# Changing a nanobody against a cation diffusion facilitator

A proline sits in a short loop between a helix and a strand, with a second helix alongside. This site belongs to the target, a cation diffusion facilitator family transporter from Rhodospirillales. All structures and binding effects described here are computed, and none has been measured at the bench.

Target sequence, possibly a single domain: MRSLGVLMDRELPDSERKRVREVVLSHPEARGLHDLRTRSTGTGEHIEFHLELDPDLTLARAHDITDDIEQHLRAAFPTAEFTIHQEPAGLEDERLDHRLRR

Starting nanobody: QVQLVESGGGLVQPGGSLRLSCAASGFTFSDYSMSWVRQAPGEGFEWVSSISTLLITYDGDSAKGRFTTSRDDAKNTLYLQMSNLQPEDTGVYYCATSRADTPIGDYESWGQGTQVTVSS

Structure prediction before any mutation:
């Protein structure tokens, strides 16, 4: 039986999380990144995030951008596995009230 | 004060090569991602390439296979090696800065540009 009090998230260090953001956000068609989840495993890392892209892109173009970003991530984190969720940019506007509420 | 000064442009024949430089000052160069952006006459800006603080490069479709972007953090200088230049590469080439953990397309500072003209 799992304890109700604790699931342990073993996030990567802040420096590694910043490296992930830098690789992703250095693609000029990457409009943003959020919900970055990172976890150290016994043999590597698992890295998951939402990638914000222009809502007017074709599906094919969005896929190509994501593949290019993923290839660069694999070069930077060769033992990591990635889960990348594509998301239309503009959800940032819907979340603006969270930034204004403190 | 942030300054970005591009140089190395000029007139070249189709198939030729040029190396552009961007000298940076007034900020900690190694903390910023850098980009090359160009503007052809009568057109909008086109992203050419970018290089992160980790030396990860992304190339636009027009640059793939022909242009190589590099940086020398000790000299505060960004480079673009262009080869097999064609008339459609004609334009003003700008360097631009972005903070490392923000979208690189959110350029904070720009140079004044250097003219590249490819004509026979």
């Amino acid at each position: 039986m799992r304890s109700l009090g604790v699931l342990m998230d073993r996030e990567l260090p802040d420096s590694e999380r910043k490296r992930v953001r830098e690789v992703v956000l250095s693609h000029p068609e990457a409009r943003g990144l959020h919900d970055l989840r990172t976890r150290s495993t016994g043999t590597g890392e698992h890295i998951e995030f939402h990638l914000e892209l222009d809502p007017d892109l074709t599906l094919a173009r969005a896929h190509d951008i994501t593949d290019d970003i993923e290839q660069h991530l694999r070069a930077a984190f060769p033992t990591a596995e990635f889960t990348i969720h594509q998301e239309p940019a503009g959800l940032e506007d819907e979340r603006l009230d969270h930034r204004l509420r403190r | 004060q942030v300054q970005l000064v591009e140089s190395g442009g000029g007139l070249v024949q189709p198939g030729g090569s040029l190396r552009l430089s961007c000298a940076a000052s007034g900020f900690t160069f190694s903390d910023y991602s850098m980009s090359w952006v160009r503007q052809a006459p009568g057109e909008g800006f086109e992203w050419v390439s970018s290089i992160s603080t980790l030396l990860i490069t992304y190339d636009g479709d027009s640059a793939k296979g022909r242009f190589t972007t590099s940086r020398d953090d000790a000299k505060n200088t960004l480079y673009l090696q262009m080869s097999n230049l064609q008339p459609e590469d004609t334009g003003v080439y700008y360097c631009a800065t972005s903070r490392a953990d923000t979208p690189i397309g959110d350029y904070e500072s720009w140079g004044q540009g250097t003219q590249v003209t490819v004509s026979s």

Numbering runs sequentially along each chain, not by an antibody scheme. Target residues are marked as such; all others belong to the nanobody. Each variant is made from the incumbent, the best design so far, and compared with it.

## 1. Leu54Ile/Tyr58Leu/Asp101Ser/Pro103Lys

What do these four changes across CDR2 and CDR3 do? Predicted affinity is much lower. In the starting design, Tyr58 hydrogen-bonds to the backbone of target Val23 and lies against target Ser26, His27, Asp68, Ile69 and His72. Leu54 meets target Arg19 and Glu22, Pro103 meets target Leu25 and Arg31, and Asp101 grazes target Leu25. The variant cannot be placed reliably, and no single change can be blamed.

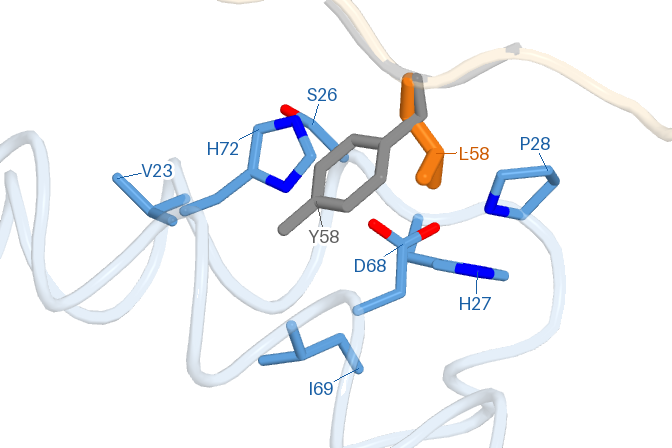
Tyr58Leu overlaid on the earlier pose, with the old side chain gray, the new one orange, and target residues including Val23, His27 and His72 blue. Dashes in these pictures mark polar contacts in a single prediction; a bond that most other predictions lack is treated as absent in the text.

## 2. Ala100Tyr/Pro103Asp/Ile104Met/Gly105Gln

How does this rewritten CDR3 fare? It is predicted to bind worse. The incumbent's Ile104 covers target Leu25 through Pro28 and forms a backbone hydrogen bond with target Leu25. Ala100 touches target Glu22, and Gly105 brushes target Pro28. These contacts and those of Pro103 may be disturbed, but no dependable arrangement emerges to show how.

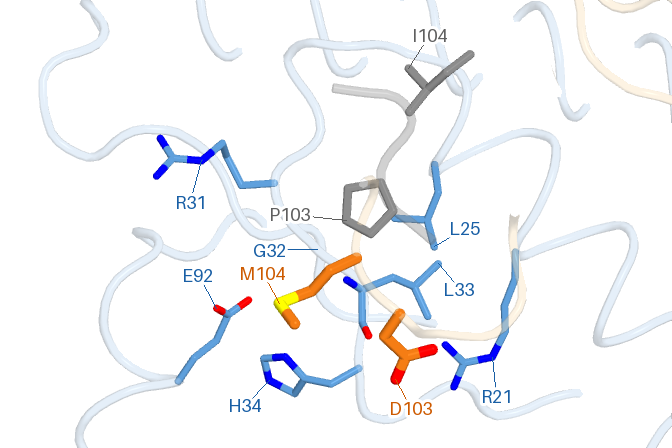
Pro103Asp/Ile104Met overlaid on the earlier pose, near target Leu25, Arg31 and His34.

## 3. Tyr58Leu

What does Tyr58Leu do alone? The change is predicted to be deleterious, and the pose becomes uncertain. Leucine has neither a hydroxyl for the backbone of target Val23 nor a broad ring, so it probably cannot span the two helices as tyrosine does.

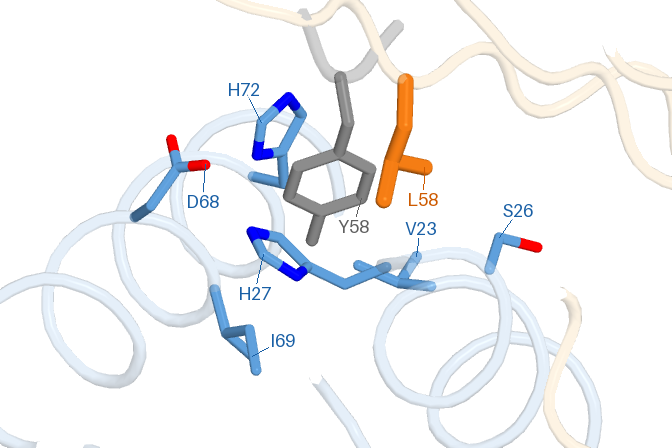
Tyr58Leu among target Val23, Ser26, His27, Asp68, Ile69 and His72.

## 4. Ala100Gly

Does removing one methyl group from CDR3 matter? Ala100Gly is predicted to bind better and becomes the incumbent. Position 100 gives up its contact with target Glu22, while Ile56 gains one and framework Lys64 forms a salt bridge with target Asp68. Thr53 loses its backbone hydrogen bond to target Glu22, Ile56 leaves target His72, and Pro103 leaves target Leu25. Glycine's flexibility may let the nanobody settle differently.

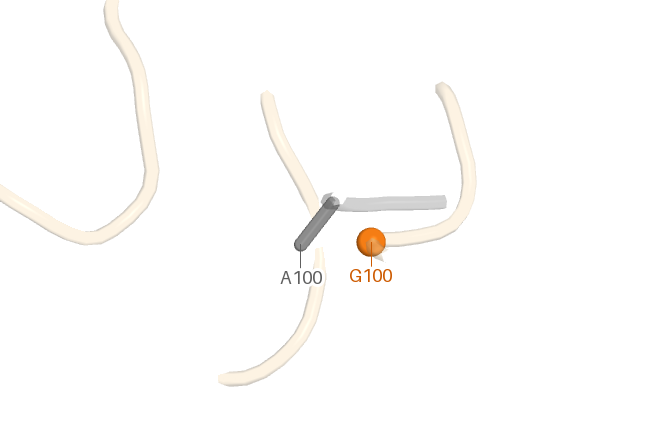
Ala100Gly, with the old binder overlaid on the new pose and no target residue close enough to draw.

## 5. Ser50Tyr

What if CDR2 gains a ring at position 50? Ser50Tyr is expected to be a weaker binder. Serine only grazes target Pro28, and with tyrosine the complex has no trustworthy pose. There may be too little room beside the proline.

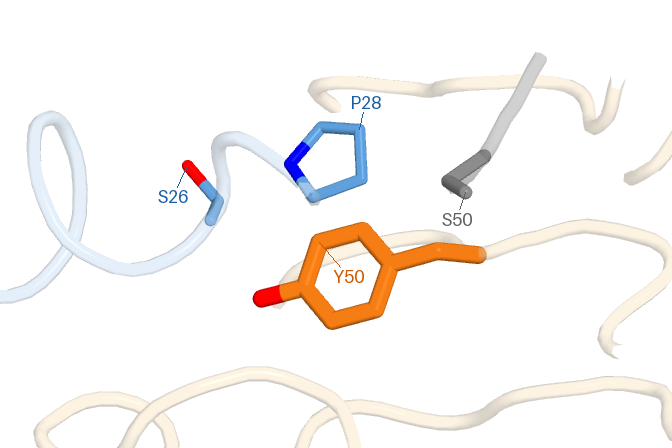
Ser50Tyr beside target Ser26 and Pro28.

## 6. Asp101Tyr

What if CDR3 gains a ring at position 101? With Asp101Tyr, predicted affinity is higher, and the change is kept. Aspartate has no lasting contact, whereas tyrosine rests against target Glu29 and Arg31. Its ring plausibly suits their long side chains, and removing a negative charge near the glutamate may help. The pose shifts, with Ser52 replacing Ile104 against target Ser26.

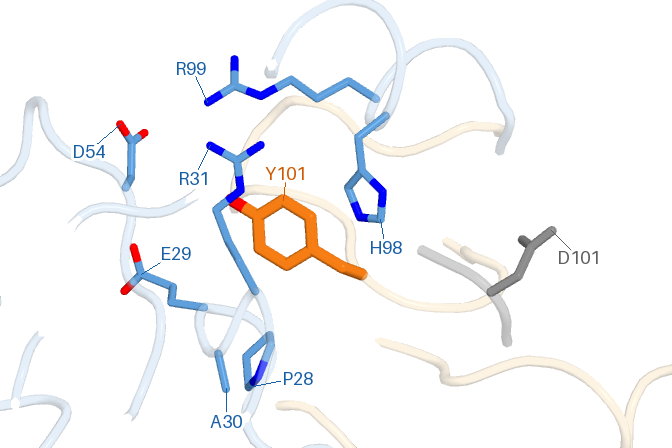
Asp101Tyr near target Glu29, Ala30 and Arg31, with the old binder overlaid on the new pose.

## 7. Tyr58His

How does a different aromatic residue serve at position 58? By the model, Tyr58His is far less likely to bind. Tyr58 now touches target Pro28 as well as its original partners, while the histidine variant has no reliable placement. The shorter, more polar ring probably cannot both fill this space and reach the backbone of target Val23.

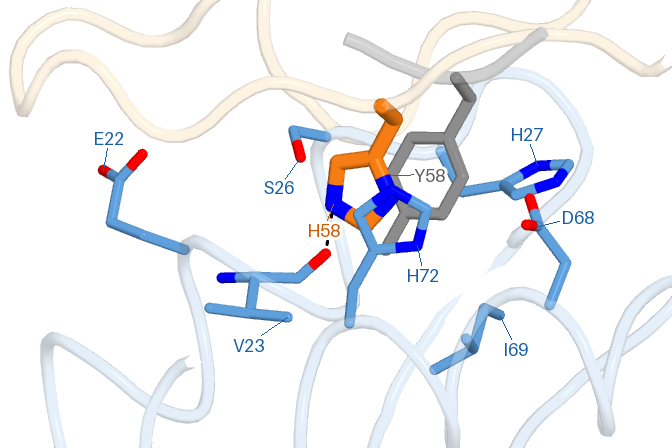
Tyr58His with target Val23, His27, Asp68 and His72.

## 8. Tyr58Leu

How does Tyr58Leu behave alongside Gly100 and Tyr101? It is predicted to bind much worse, again without a credible pose. The new CDR3 contacts apparently cannot make up for the hydrogen bond and packing of Tyr58.

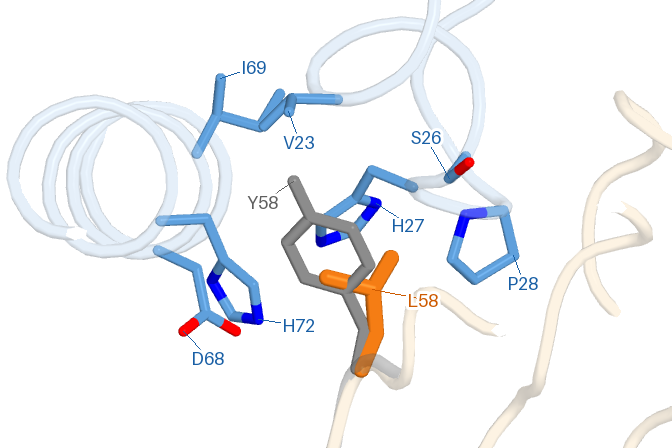
Tyr58Leu overlaid on the earlier pose, near target Val23, Pro28 and His72.

## 9. Leu54Ala/Leu55Gly/Thr57Ile/Gly105Phe

What follows when two leucines shrink and two other positions become more hydrophobic? The combination is predicted to be beneficial, and all four changes carry forward. Position 54 retreats to a glancing contact with target Glu22, and position 57 keeps its backbone hydrogen bond to target His72. Positions 55 and 105 have no persistent target contact before or after. These contacts do not explain the gain.

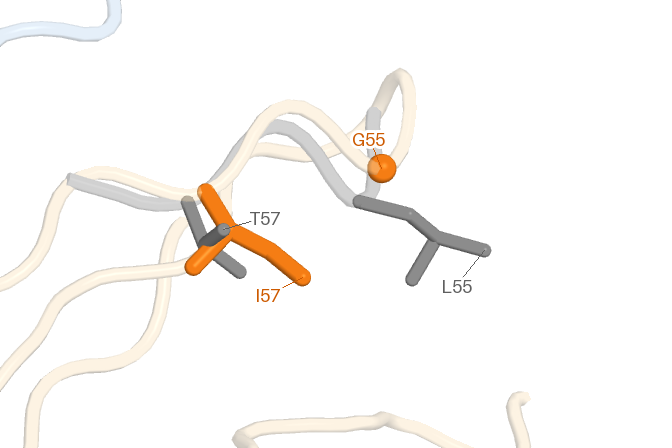
Leu55Gly/Thr57Ile, with no target residue near enough to show.

## 10. Ser52Ile/Ile104Thr

What happens when CDR2 loses a hydroxyl and CDR3 gains one? Predicted affinity is far lower, with no dependable pose. The incumbent's Ser52 hydrogen-bonds to target Ser26, which an isoleucine side chain cannot do. Ile104 lies against target Pro28 and Glu29, where threonine would offer less surface. Either change could be responsible.

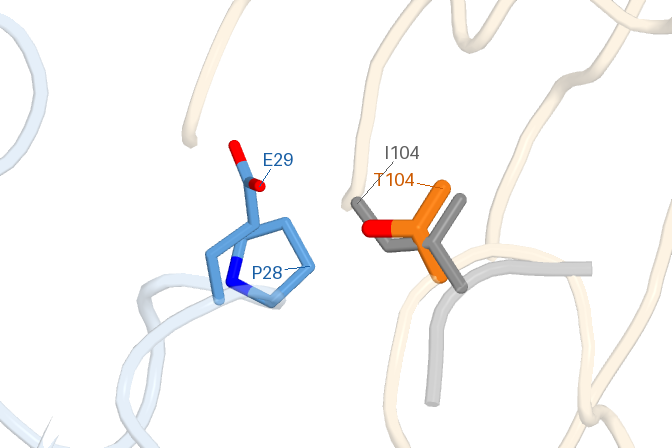
Ile104Thr overlaid on the earlier pose, beside target Pro28 and Glu29.

## 11. Ser50Arg/Ser52Glu/Tyr101Arg/Ile104Phe

How do three charges and a phenylalanine fare? This variant is expected to be a much weaker binder, and its placement is unresolved. In the incumbent, Ser50 sits against target Pro28, Ser52 against target Ser26, and Tyr101 against target Ala30 and Arg31. Longer side chains could crowd the loop, and Arg101 could repel target Arg31.

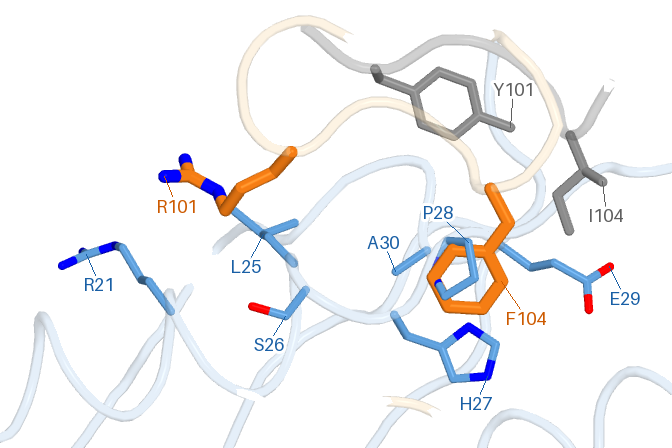
Tyr101Arg/Ile104Phe overlaid on the earlier pose, along target Leu25 through Ala30.

## 12. Ser50Pro/Ile56Glu/Tyr58Phe/Tyr101Pro

What comes of changing these four contact residues together? The set is predicted to be strongly deleterious and yields no reliable complex. Glutamate brings a negative charge to where Ile56 meets target Glu22, Val23 and Ser26. Phenylalanine lacks the hydroxyl of Tyr58, and the prolines constrain the backbone while removing the Tyr101 ring. Their effects cannot be separated.

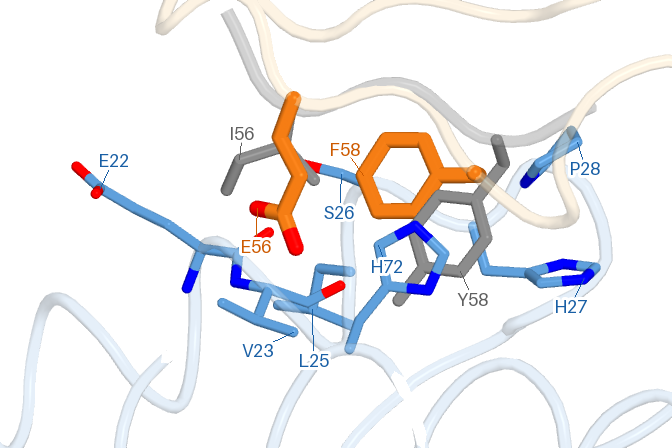
Ile56Glu/Tyr58Phe overlaid on the earlier pose, near target Glu22, Val23 and His72.

## 13. Ser33Asn/Ile104Asn

What do two asparagines do? Ser33Asn/Ile104Asn is more likely to bind, by the model, and becomes the incumbent. Position 33, in CDR1, has no stable target contact either way. Position 104 releases target Pro28 and Glu29, and Tyr58 also leaves that proline, but Thr102 gains a backbone-to-backbone hydrogen bond with it. CDR3 may fit the loop more closely, though neither change is tested alone.

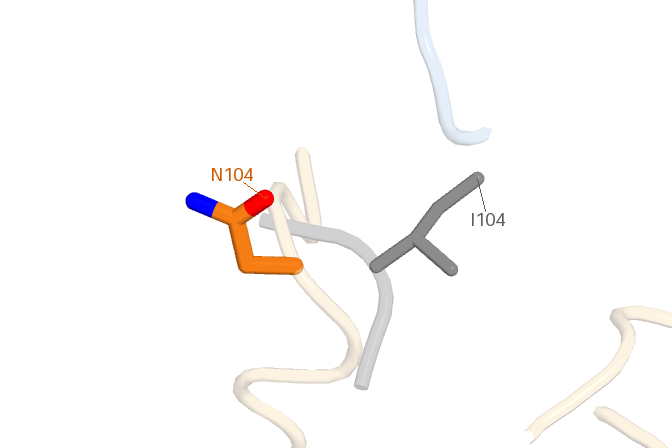
Ile104Asn, with the old binder overlaid on the new pose and no target residue within drawing range.

## 14. Tyr101Leu

How does an aliphatic side chain serve at position 101? Tyr101Leu is predicted to bind far worse. Tyrosine covers target Glu29, Ala30 and Arg31, whereas leucine meets target Leu25 and Arg31 in a shifted pose. Tyr58 regains target Pro28 and Pro103 touches target Arg31, but the Thr102 hydrogen bond disappears. The flat ring may hold CDR3 in register with the target loop.

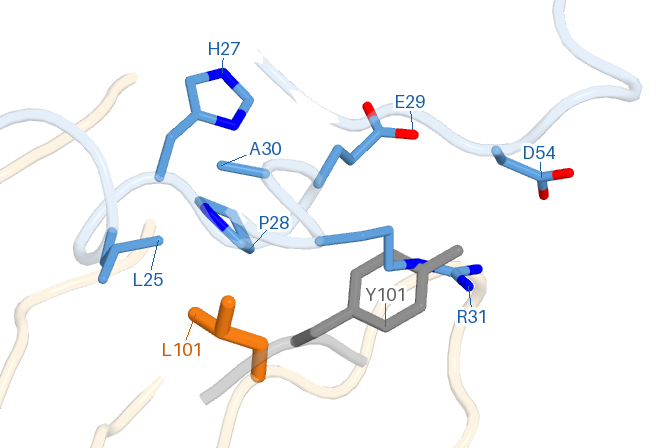
Tyr101Leu with target Leu25, Glu29, Ala30 and Arg31.

## 15. Ser52Asn/Ile56Phe/Ile57Leu/Tyr101Pro

What do three CDR2 changes and a CDR3 proline bring? Predicted affinity is much lower, and no pose can be trusted. Larger residues at 52 and 56 may disrupt the fit around target Ser26, and proline cannot supply the ring of Tyr101. Ile57 bonds to target His72 through backbone, which leucine could in principle preserve. The cause remains open.

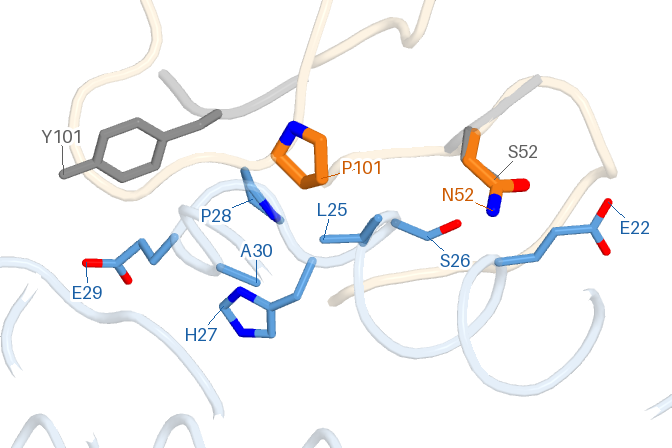
Ser52Asn/Tyr101Pro overlaid on the earlier pose, near target Ser26, Pro28 and Glu29.

## 16. Ala54Arg

What does a positive charge do at position 54? Ala54Arg is expected to be a weaker binder. Alanine only brushes target Glu22, while arginine lies against it and forms a salt bridge. However, Ser52 loses its packing against target Ser26. The new ion pair may not repay the cost of accommodating a long, well-solvated side chain.

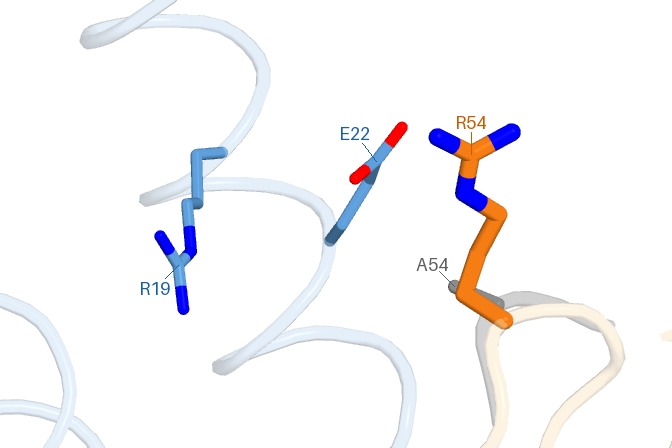
Ala54Arg beside target Arg19 and Glu22.

## 17. Ala54Ile/Tyr101Trp

What if both side chains grow? The model makes Ala54Ile/Tyr101Trp much less likely to bind. Ile54 gains packing against target Glu22 as Ile56 loses it, and tryptophan touches the same target residues as tyrosine. Such similar contacts do not account for so large a drop.

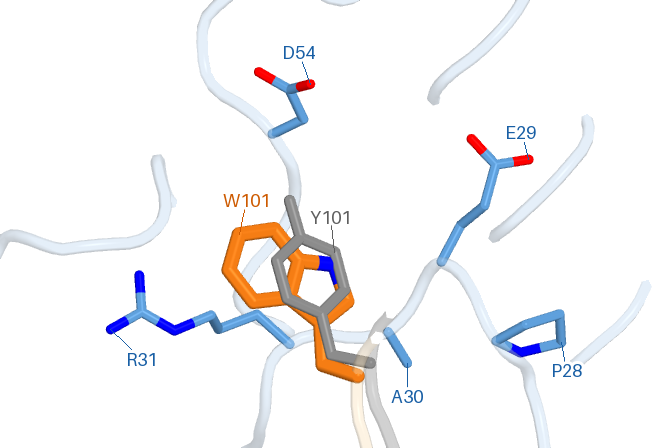
Tyr101Trp with target Pro28, Glu29, Ala30, Arg31 and Asp54.

## What this target wants

The best design is variant 13, predicted to bind far better than the start and modelled with a confident interface. It carries Ser33Asn/Leu54Ala/Leu55Gly/Thr57Ile/Ala100Gly/Asp101Tyr/Ile104Asn/Gly105Phe.

Final nanobody: QVQLVESGGGLVQPGGSLRLSCAASGFTFSDYNMSWVRQAPGEGFEWVSSISTAGIIYDGDSAKGRFTTSRDDAKNTLYLQMSNLQPEDTGVYYCATSRGYTPNFDYESWGQGTQVTVSS

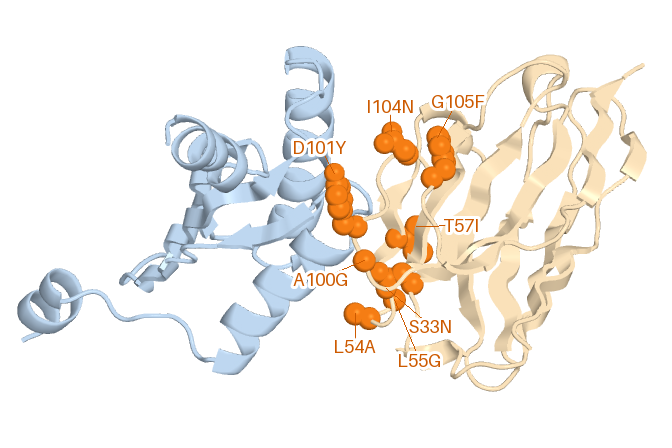
The final complex, with the target pale blue, the binder pale orange, and side chains that differ from the start as orange spheres.

The predictions favor two tyrosines. Tyr58 bridges the target's helices and hydrogen-bonds to the backbone of target Val23, while Tyr101 lies along target Glu29 to Arg31. Leucine or histidine at 58, and aspartate or leucine at 101, give lower predicted affinity. Phenylalanine at 58 and tryptophan at 101 appear only in unfavorable combinations, so their own effects are unknown.

Around these anchors, the favored design sets Trp47 and a small Ser50 against target Pro28, Ser52 against target Ser26, and a hydrophobic Ile56 along target Glu22 and Val23. Lys64 pairs with target Asp68. Ile57 and Thr102 add backbone hydrogen bonds to target His72 and Pro28, respectively.

The predictions also prefer glycine to alanine at 100, and argue against a bulky ring at 50 or arginine at 54. An added contact, even a salt bridge, need not raise predicted affinity, so judge each change by what happens across the whole interface.